# An antibody Fv against a heavy-metal-associated domain

The binder covered a surface formed by a cysteine-bearing loop, the helix that follows it and neighbouring loops of the target, a heavy-metal-associated domain-containing protein from Bacteroidota. All structures and binding effects reported here were computed rather than measured.

Target sequence: MENKYKITGMSCGGCVSHVQKALSNVQGVSKVEVNLQDKSATIEMTKPIPLAVFKDALGNYGIENL

Starting Fv: VH: QVQLQESGPGLVKPSETLSLTCTVSGGFIRNYTYSWVRQPPGKGLEWIGYIFSASITDYNPSLKSRLTISVDMSKSQFSLTLSSATAADTAVYYCARGDPGPSDDLKIYWGQGTLVTVSS VL: DIVMTQSPLSLPVTPGEPASISCRSSQSLLSKNGGTYLAWYLQKPGQSPQLLIYLVSNRASGVPDRFSGSGSGTDFTLKISRVEAEDVGVYYCMQDTQIPYTFGQGTRLEIK

Co-folded model of the target and the binder:
């Protein structure tokens, strides 16, 4: 299953890398694709994952449902 | 306001382990990116590595086999160890914290730097 | 490794005049996710580096608008429209497109 999320705080290449790695480390995530132009991440999941899990993984980076 | 301060021995003998600690005050330590950067005297800047969210690291490949970056949440500290030190490791070492802002601003807080000399 | 090459390495400037610093990368800094990850830092005498510009052209908070960044691909420029005495120091471009993150050699800006 696949969902698209709004991400805030991706203002550098290292910042994008942090977000990609943090989201990819969440259990049940199979793929993360970041688009900096619309400030989004598309996440493929093997199971439903609550937004709160992603919020915890991202620290000070923001994530919201679209 | 957030402040960062490097601490550790100013002199390290060759083949020994270089160890530094960065103490963070005036803010929360968890869930930020913490980086180490060094500058040999009279020379340019070299990125060492980072730790994000206390667990996610990337290291400069030239240092990776000798390098560990870690966080102690209870002390509001993050640390650098670099084993098997050589004279090429003589540099001013800076710690830094990167803060993504709610409006996608980029803010970086830097320590003042500490000189480490590797010499007999 | 992406090599960052700055020119000039030394830049004497009369106060009130413009200054321009070039930075070239050995590979494109345009990422597949649409970002171009080029930053500029200033290290004033005896101080830690400070961020001036990120994502090619965005001024960091508190940076005067006399500083501007431009460029694309492999070719980037930092401009100072009117140099002030407080602008003296070493300017570094930096990429964080891929590990290792790398800096240029630095450009020393001095008042003549």
């Amino acid at each position: 299953m696949e969902n698209k999320y709004k991400i805030t705080g991706m203002s550098c290449g290292g910042c994008v890398s942090h977000v990609q790695k943090a989201l990819s480390n969440v259990q049940g995530v199979s793929k993360v694709e970041v688009n900096l132009q619309d400030k989004s991440a598309t996440i493929e999941m093997t199971k439903p994952i609550p937004l709160a899990v992603f919020k915890d993984a991202l620290g000070n980076y923001g994530i919201e449902n679209l | 306001q957030v402040q960062l301060q490097e601490s550790g021995p100013g002199l390290v003998k060759p083949s020994e382990t270089l160890s530094l600690t960065c103490t963070v005050s005036g803010g929360f330590i968890r869930n930020y990116t913490y980086s180490w950067v060094r500058q040999p005297p009279g020379k340019g800047l070299e990125w060492i590595g980072y730790i994000f969210s206390a667990s996610i690291t990337d290291y400069n490949p030239s240092l990776k086999s000798r390098l560990t970056i870690s966080v102690d949440m209870s002390k509001s500290q993050f640390s650098l160890t670099l084993s098997s030190a050589t004279a090429a490791d003589t540099a001013v070492y800076y710690c830094a914290r990167g803060d993504p802002g709610p409006s996608d601003d980029l803010k970086i807080y830097w320590g003042q730097g500490t000189l480490v000399t590797v010499s007999s | 490794d992406i090599v960052m090459t700055q020119s000039p390495l030394s830049l004497p400037v009369t106060p009130g005049e413009p200054a321009s610093i070039s930075c070239r990368s050995s590979q494109s800094l345009l990422s597949k996710n649409g970002g171009t990850y080029l930053a500029w830092y200033l290290q004033k005498p005896g101080q830690s580096p400070q961020l001036l510009i990120y994502l090619v052209s965005n001024r960091a908070s508190g940076v005067p608008d006399r500083f501007s960044g431009s460029g694309s691909g492999t070719d980037f420029t930092l401009k100072i429209s009117r140099v002030e005495a407080e602008d003296v120091g070493v300017y570094y471009c930096m990429q964080d497109t891929q590990i290792p993150y790398t800096f240029g050699q630095g450009t020393r800006l001095e008042i003549k």

Numbering is sequential along each chain. Binder residues are marked HC (heavy chain) or LC (light chain), and unmarked residues belong to the target. Each round was compared with the reference, the best design up to that point.

## The His18 and Tyr61 patch

In round 1, computation for HC Thr33Asp (CDR-H1) with HC Pro100Phe (CDR-H3) gave essentially unaltered binding. HC Asp33 kept the hydrogen bond to His18 and added one to Tyr61. HC Phe100 lay against Gly9 and Tyr61 but lost the proline's contact with Asn60, so gains and losses may have cancelled. Neither substitution was kept.

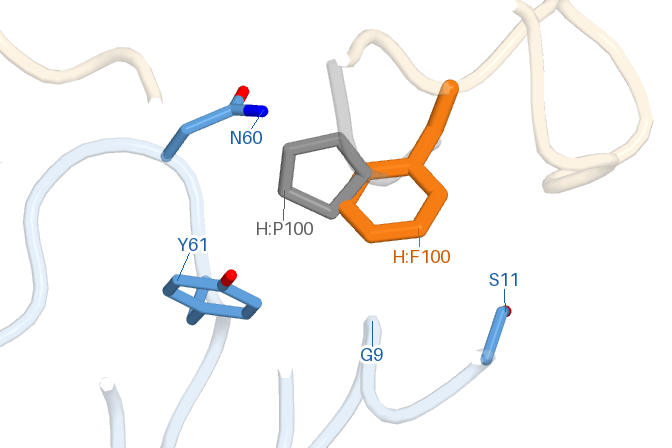
HC Pro100Phe near Gly9, Asn60 and Tyr61, with the old side chain gray, the new one orange and target residues blue. Dashes in these pictures mark polar contacts in a single prediction; a bond that most other predictions lack is treated as absent in the text.

With HC Phe52Tyr (CDR-H2) and LC Leu55Asn (CDR-L2) in round 2, the predicted interaction was severely undermined. HC Phe52 had rested against His18, Leu58 and Tyr61, and LC Leu55 against Ser11. Both replacements added polar groups, which are costly to bury, but the variant could not be placed reliably and the cause remained uncertain.

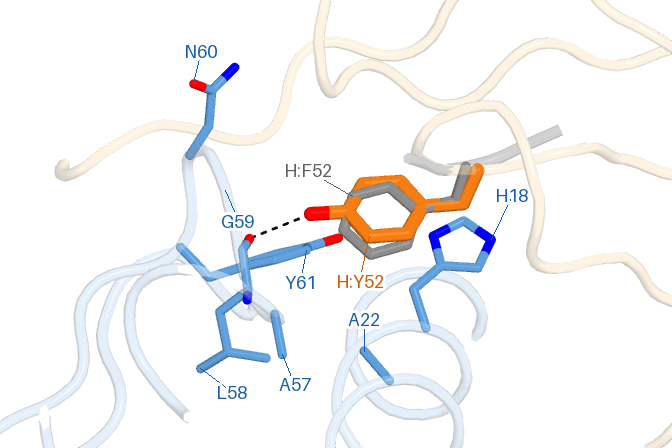
HC Phe52Tyr near His18, Leu58 and Tyr61.

## The Cys12 region and CDR-H3

Round 3, LC Tyr37Gly in CDR-L1, amounted to a large predicted improvement. The tyrosine had contacted Cys12, Gly13, Val16 and Leu36, whereas glycine only grazed Gly13, and LC Leu55 now reached Cys12. The ring may have crowded this part of the target despite its contacts. This variant became the reference.

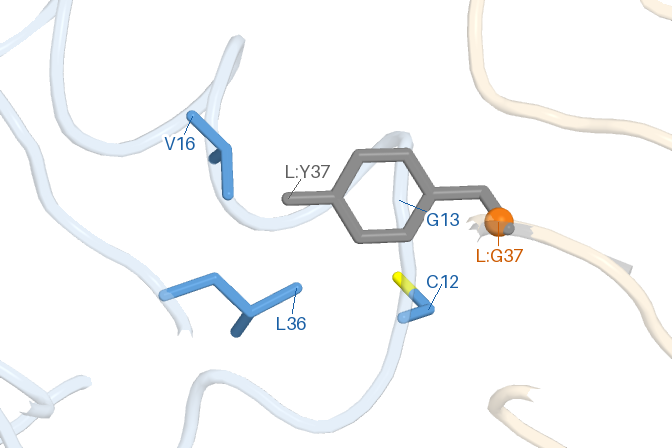
LC Tyr37Gly near Cys12, Gly13, Val16 and Leu36.

In round 4, HC Thr57Ser (CDR-H2) with HC Pro100Met likely disfavored complex formation by a wide margin. HC residue 57 remained at the fringe of Lys21, while methionine kept Gly9 but lost Asn60 and Tyr61. HC Asp104 also lost its hydrogen bond to Gly9. Despite new polar contacts elsewhere, a flexible chain may have supported CDR-H3 less well than proline.

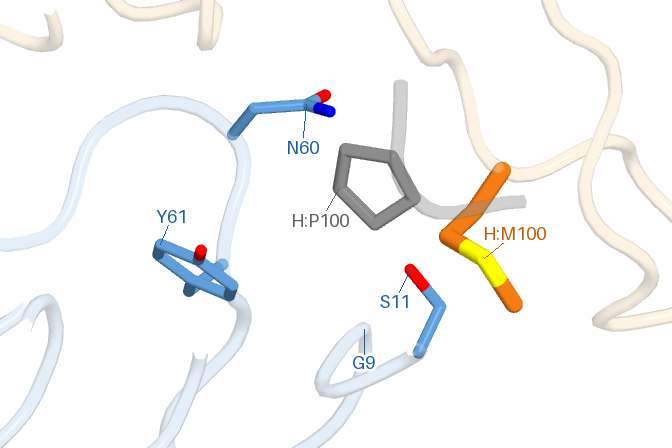
HC Pro100Met near Gly9, Asn60 and Tyr61.

The round 5 variant, HC Pro100Val with LC Gly37Glu, was predicted to bind far worse and was dropped. No dependable model of the complex emerged. Glutamate may have brought bulk and charge too close to Gly13, although replacing the proline beside Asn60 and Tyr61 could also have contributed.

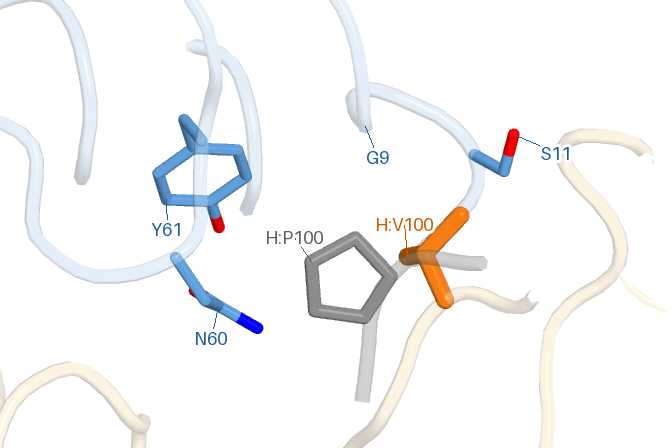
HC Pro100Val near Gly9, Asn60 and Tyr61.

## The heavy-chain loops around Asn60 and Ala57

For HC Ile29Asp (CDR-H1), HC Gly98Leu (CDR-H3) and HC Pro100Phe in round 6, the computed result was tighter binding. HC Asp29 hydrogen-bonded to Asn60, where isoleucine had made no lasting contact. HC Phe100 covered Asn60 and Tyr61 but gave up Gly9, and HC residue 98 stayed clear of the target. The HC Thr57 backbone also gained a hydrogen bond to Lys21. Individual contributions could not be separated, and all three substitutions entered the reference.

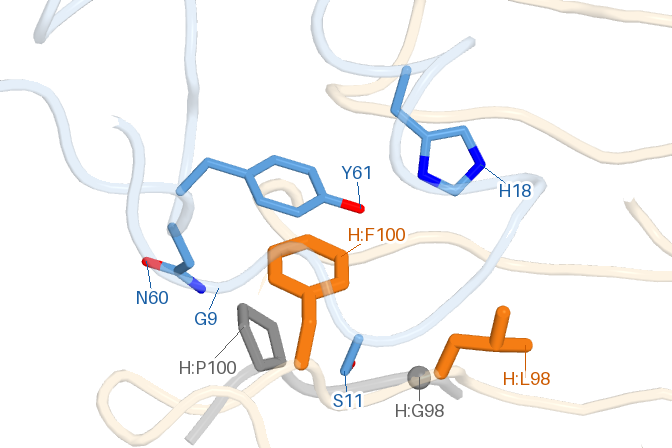
HC Pro100Phe and HC Gly98Leu, shown with His18, Asn60 and Tyr61.

Owing to HC Thr33Asp and HC Ser53Gln (CDR-H2) in round 7, the modelled interaction was reinforced. Glutamine, longer than serine, turned a marginal contact with Ala57 into a hydrogen bond to its backbone. HC Asp33 retained the bond to His18, against which HC Phe100 now also settled. A carboxylate plausibly suits a histidine partner, but neither substitution was tested alone. Both were carried forward.

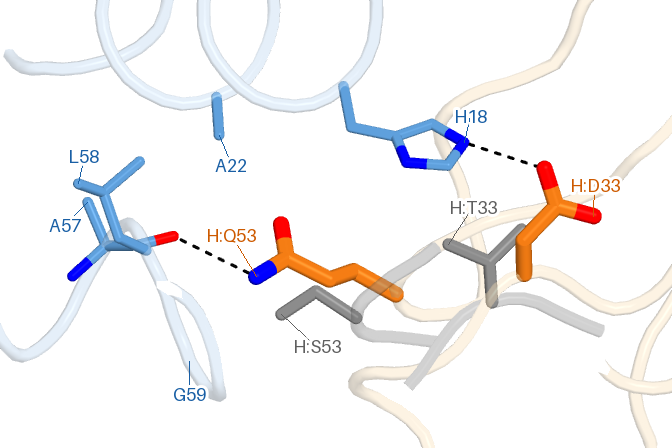
HC Thr33Asp and HC Ser53Gln near His18 and Ala57.

## From Gly9 to Lys21

Round 8, combining HC Asp104Gly (CDR-H3), LC Gly37Arg and LC Asp96His (CDR-L3), was a major predicted setback. HC Asp104 had bonded to the Gly9 backbone and formed a salt bridge with Lys39, while LC Asp96 had bonded to the backbone of Gly13 and Gly14. Backbone NH groups at the start of a helix often favor a carboxylate. Losing both aspartates and adding a long side chain beside Gly13 could each have hurt, but no credible binding mode was obtained.

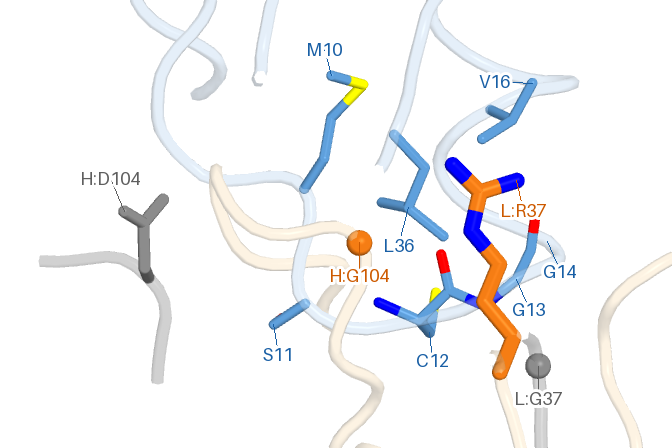
HC Asp104Gly and LC Gly37Arg laid onto the earlier design's pose, with Ser11, Cys12, Gly13 and Leu36.

In round 9, HC Tyr50Trp and HC Asp58Thr (both CDR-H2) with HC Phe100Val likely disfavored complex formation. Tryptophan extended the contact with His18 to Cys12 and Gly14, but threonine reduced the Lys21 salt bridge to a hydrogen bond. Valine touched Gly9, Asn60 and Tyr61 while leaving His18, and HC Asp29 lost its bond to Asn60. These losses may have outweighed the larger ring's added contact.

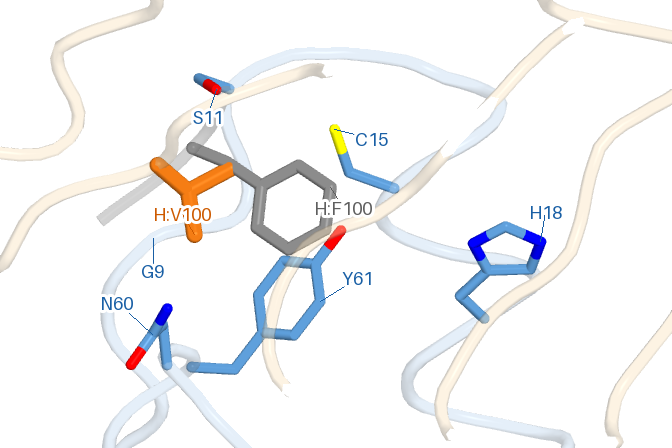
HC Phe100Val near Gly9, His18, Asn60 and Tyr61.

The round 10 variant, HC Asp33Tyr with LC Ser31Thr (CDR-L1) and LC Gly37Phe, was rejected with far weaker predicted binding. HC Tyr33 still bonded to His18 and also reached Cys12 and Tyr61. LC Phe37 pressed against the Ser11 to Cys15 stretch and Leu36, while LC Thr31 only brushed Leu36. HC Gln53 lost Ala57 and HC Phe52 lost Tyr61, suggesting that the added rings displaced existing contacts.

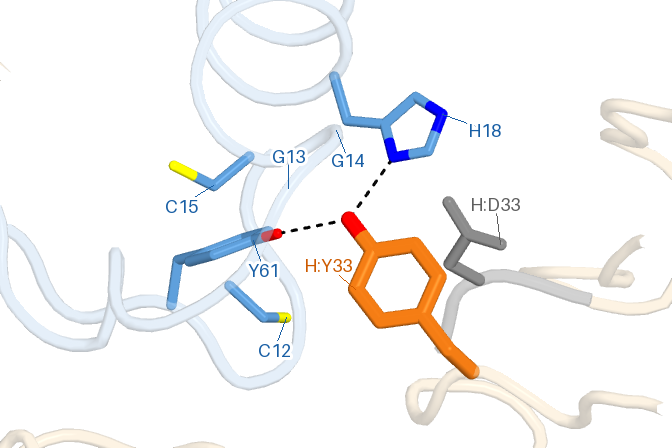
HC Asp33Tyr near Cys12, His18 and Tyr61.

## The CDR-H3 tip and the surroundings of His18

Computed binding for HC Pro102Lys in round 11 was essentially unchanged. Proline had only skimmed Thr8, Gly9 and Asn60, and lysine skimmed Asn60 alone. A new backbone hydrogen bond between HC Gly101 and Gly9 brought no evident benefit. The position appeared peripheral, and the proline was retained.

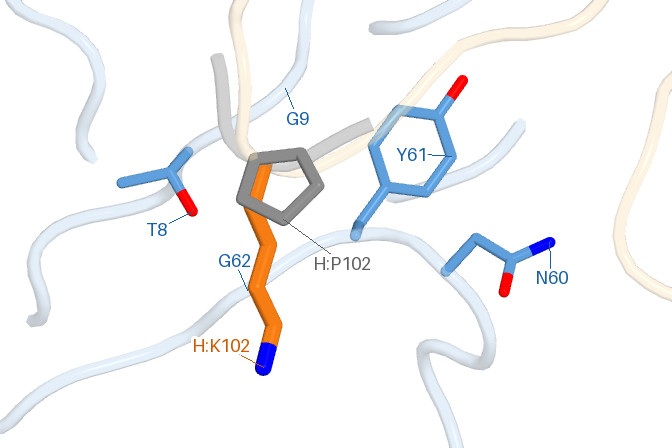
HC Pro102Lys near Thr8, Gly9 and Asn60.

As a result of HC Tyr50Asp in round 12, the predicted interaction was undermined. Aspartate stayed in contact with His18 and added a hydrogen bond, but HC Phe100 lost its contact with that histidine. Aromatic cover of His18 was apparently worth more here than another carboxylate. The tyrosine was kept.

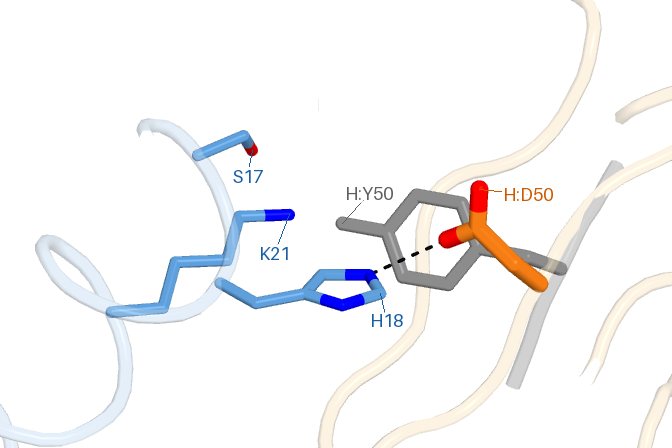
HC Tyr50Asp near Ser17, His18 and Lys21.

Round 13, HC Asp33Phe, proved a large predicted setback and was discarded. Phenylalanine touched His18 and Tyr61 but could not hydrogen-bond to them. HC Phe52 and HC Phe100 both lost His18, and LC Asp96 lost a bond to Gly14. Since the round 10 variant also fared poorly with a hydrogen-bonding tyrosine here, bulk was a plausible shared cause.

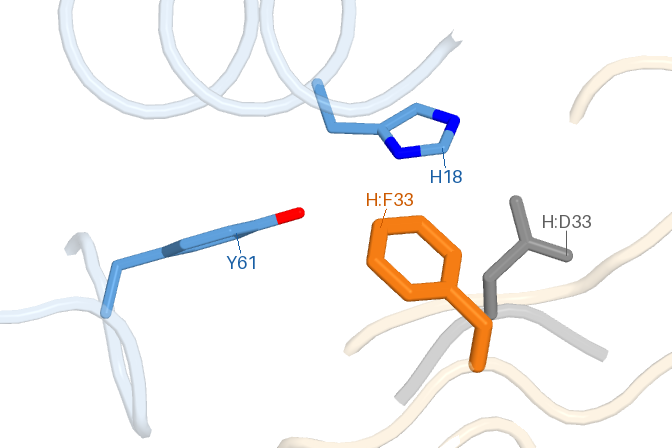
HC Asp33Phe near His18 and Tyr61.

In round 14, HC Asp104Glu with the framework substitution LC Tyr54Asn likely left complex formation unaffected. Glutamate preserved the Gly9 hydrogen bond and the Lys39 salt bridge, suggesting that charge mattered more than length. Asparagine exchanged packing against Ser11 for a hydrogen bond to its backbone, while HC Asp105 lost its own bond to Ser11. The reference stood.

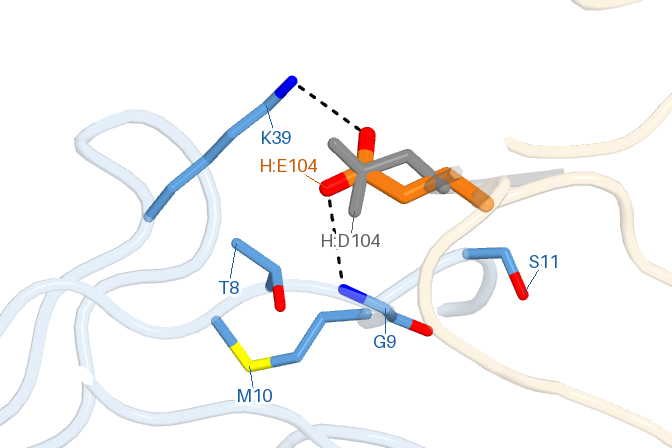
HC Asp104Glu near Gly9 and Lys39.

The round 15 variant, HC Asp33Thr with HC Asp105Glu (CDR-H3), was predicted to bind worse and was set aside. Threonine still bonded to His18, but HC Phe100 no longer touched that residue. HC residue 105 lost the hydrogen bond from its backbone to Ser11, and LC Tyr101 lost contact with Gly14. Either substitution could have been responsible.

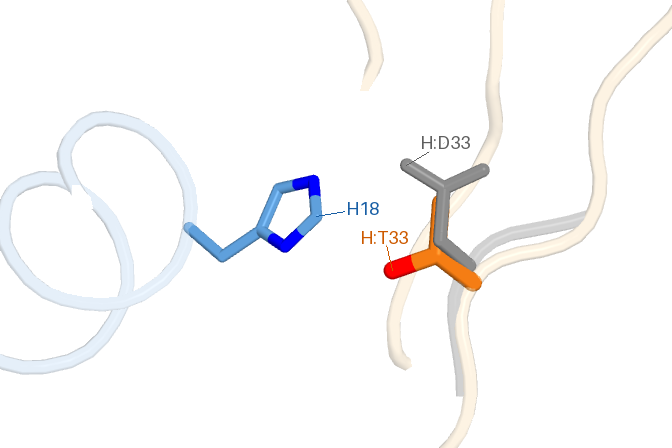
HC Asp33Thr beside His18.

## The interface as a whole

The best design was that of round 7, with far better predicted binding than the start. It carried HC Ile29Asp, HC Thr33Asp, HC Ser53Gln, HC Gly98Leu, HC Pro100Phe and LC Tyr37Gly, and its interface was modelled with confidence.

Final Fv: VH: QVQLQESGPGLVKPSETLSLTCTVSGGFDRNYDYSWVRQPPGKGLEWIGYIFQASITDYNPSLKSRLTISVDMSKSQFSLTLSSATAADTAVYYCARLDFGPSDDLKIYWGQGTLVTVSS VL: DIVMTQSPLSLPVTPGEPASISCRSSQSLLSKNGGTGLAWYLQKPGQSPQLLIYLVSNRASGVPDRFSGSGSGTDFTLKISRVEAEDVGVYYCMQDTQIPYTFGQGTRLEIK

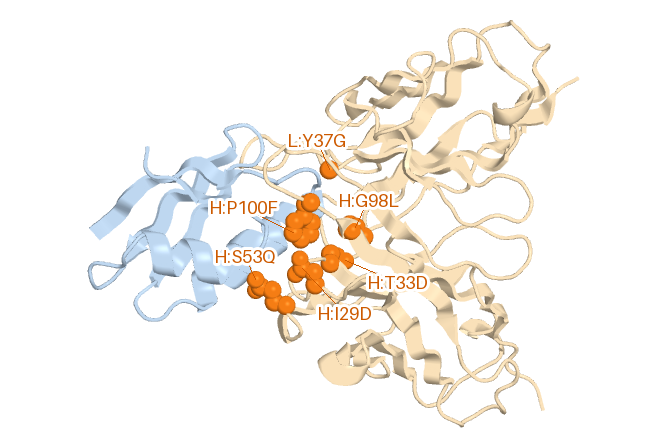
The final complex, with the target pale blue, the binder pale orange and side chains that differ from the start as orange spheres.

The predictions favored surrounding His18 with a small hydrogen-bonding residue, aspartate at HC 33, and aromatic rings at HC 50, 52 and 100, the last two also covering Tyr61. At LC 37, facing Gly13, they favored glycine, the only substitution that gave a gain on its own.

With less certainty, because these positions changed only in combination, they favored acidic side chains at HC 58 for Lys21, HC 104 for Lys39 and LC 96 for the Gly13 and Gly14 backbone. The same held for polar side chains at HC 29 and HC 53 that reached Asn60 and Ala57, and for leucine at LC 55 against Ser11 and Cys12.

The predictions argued against large side chains at LC 37, aromatic rings at HC 33 and aspartate at HC 50. On this surface, added contacts were of little predicted value when they came at the expense of the packing around His18.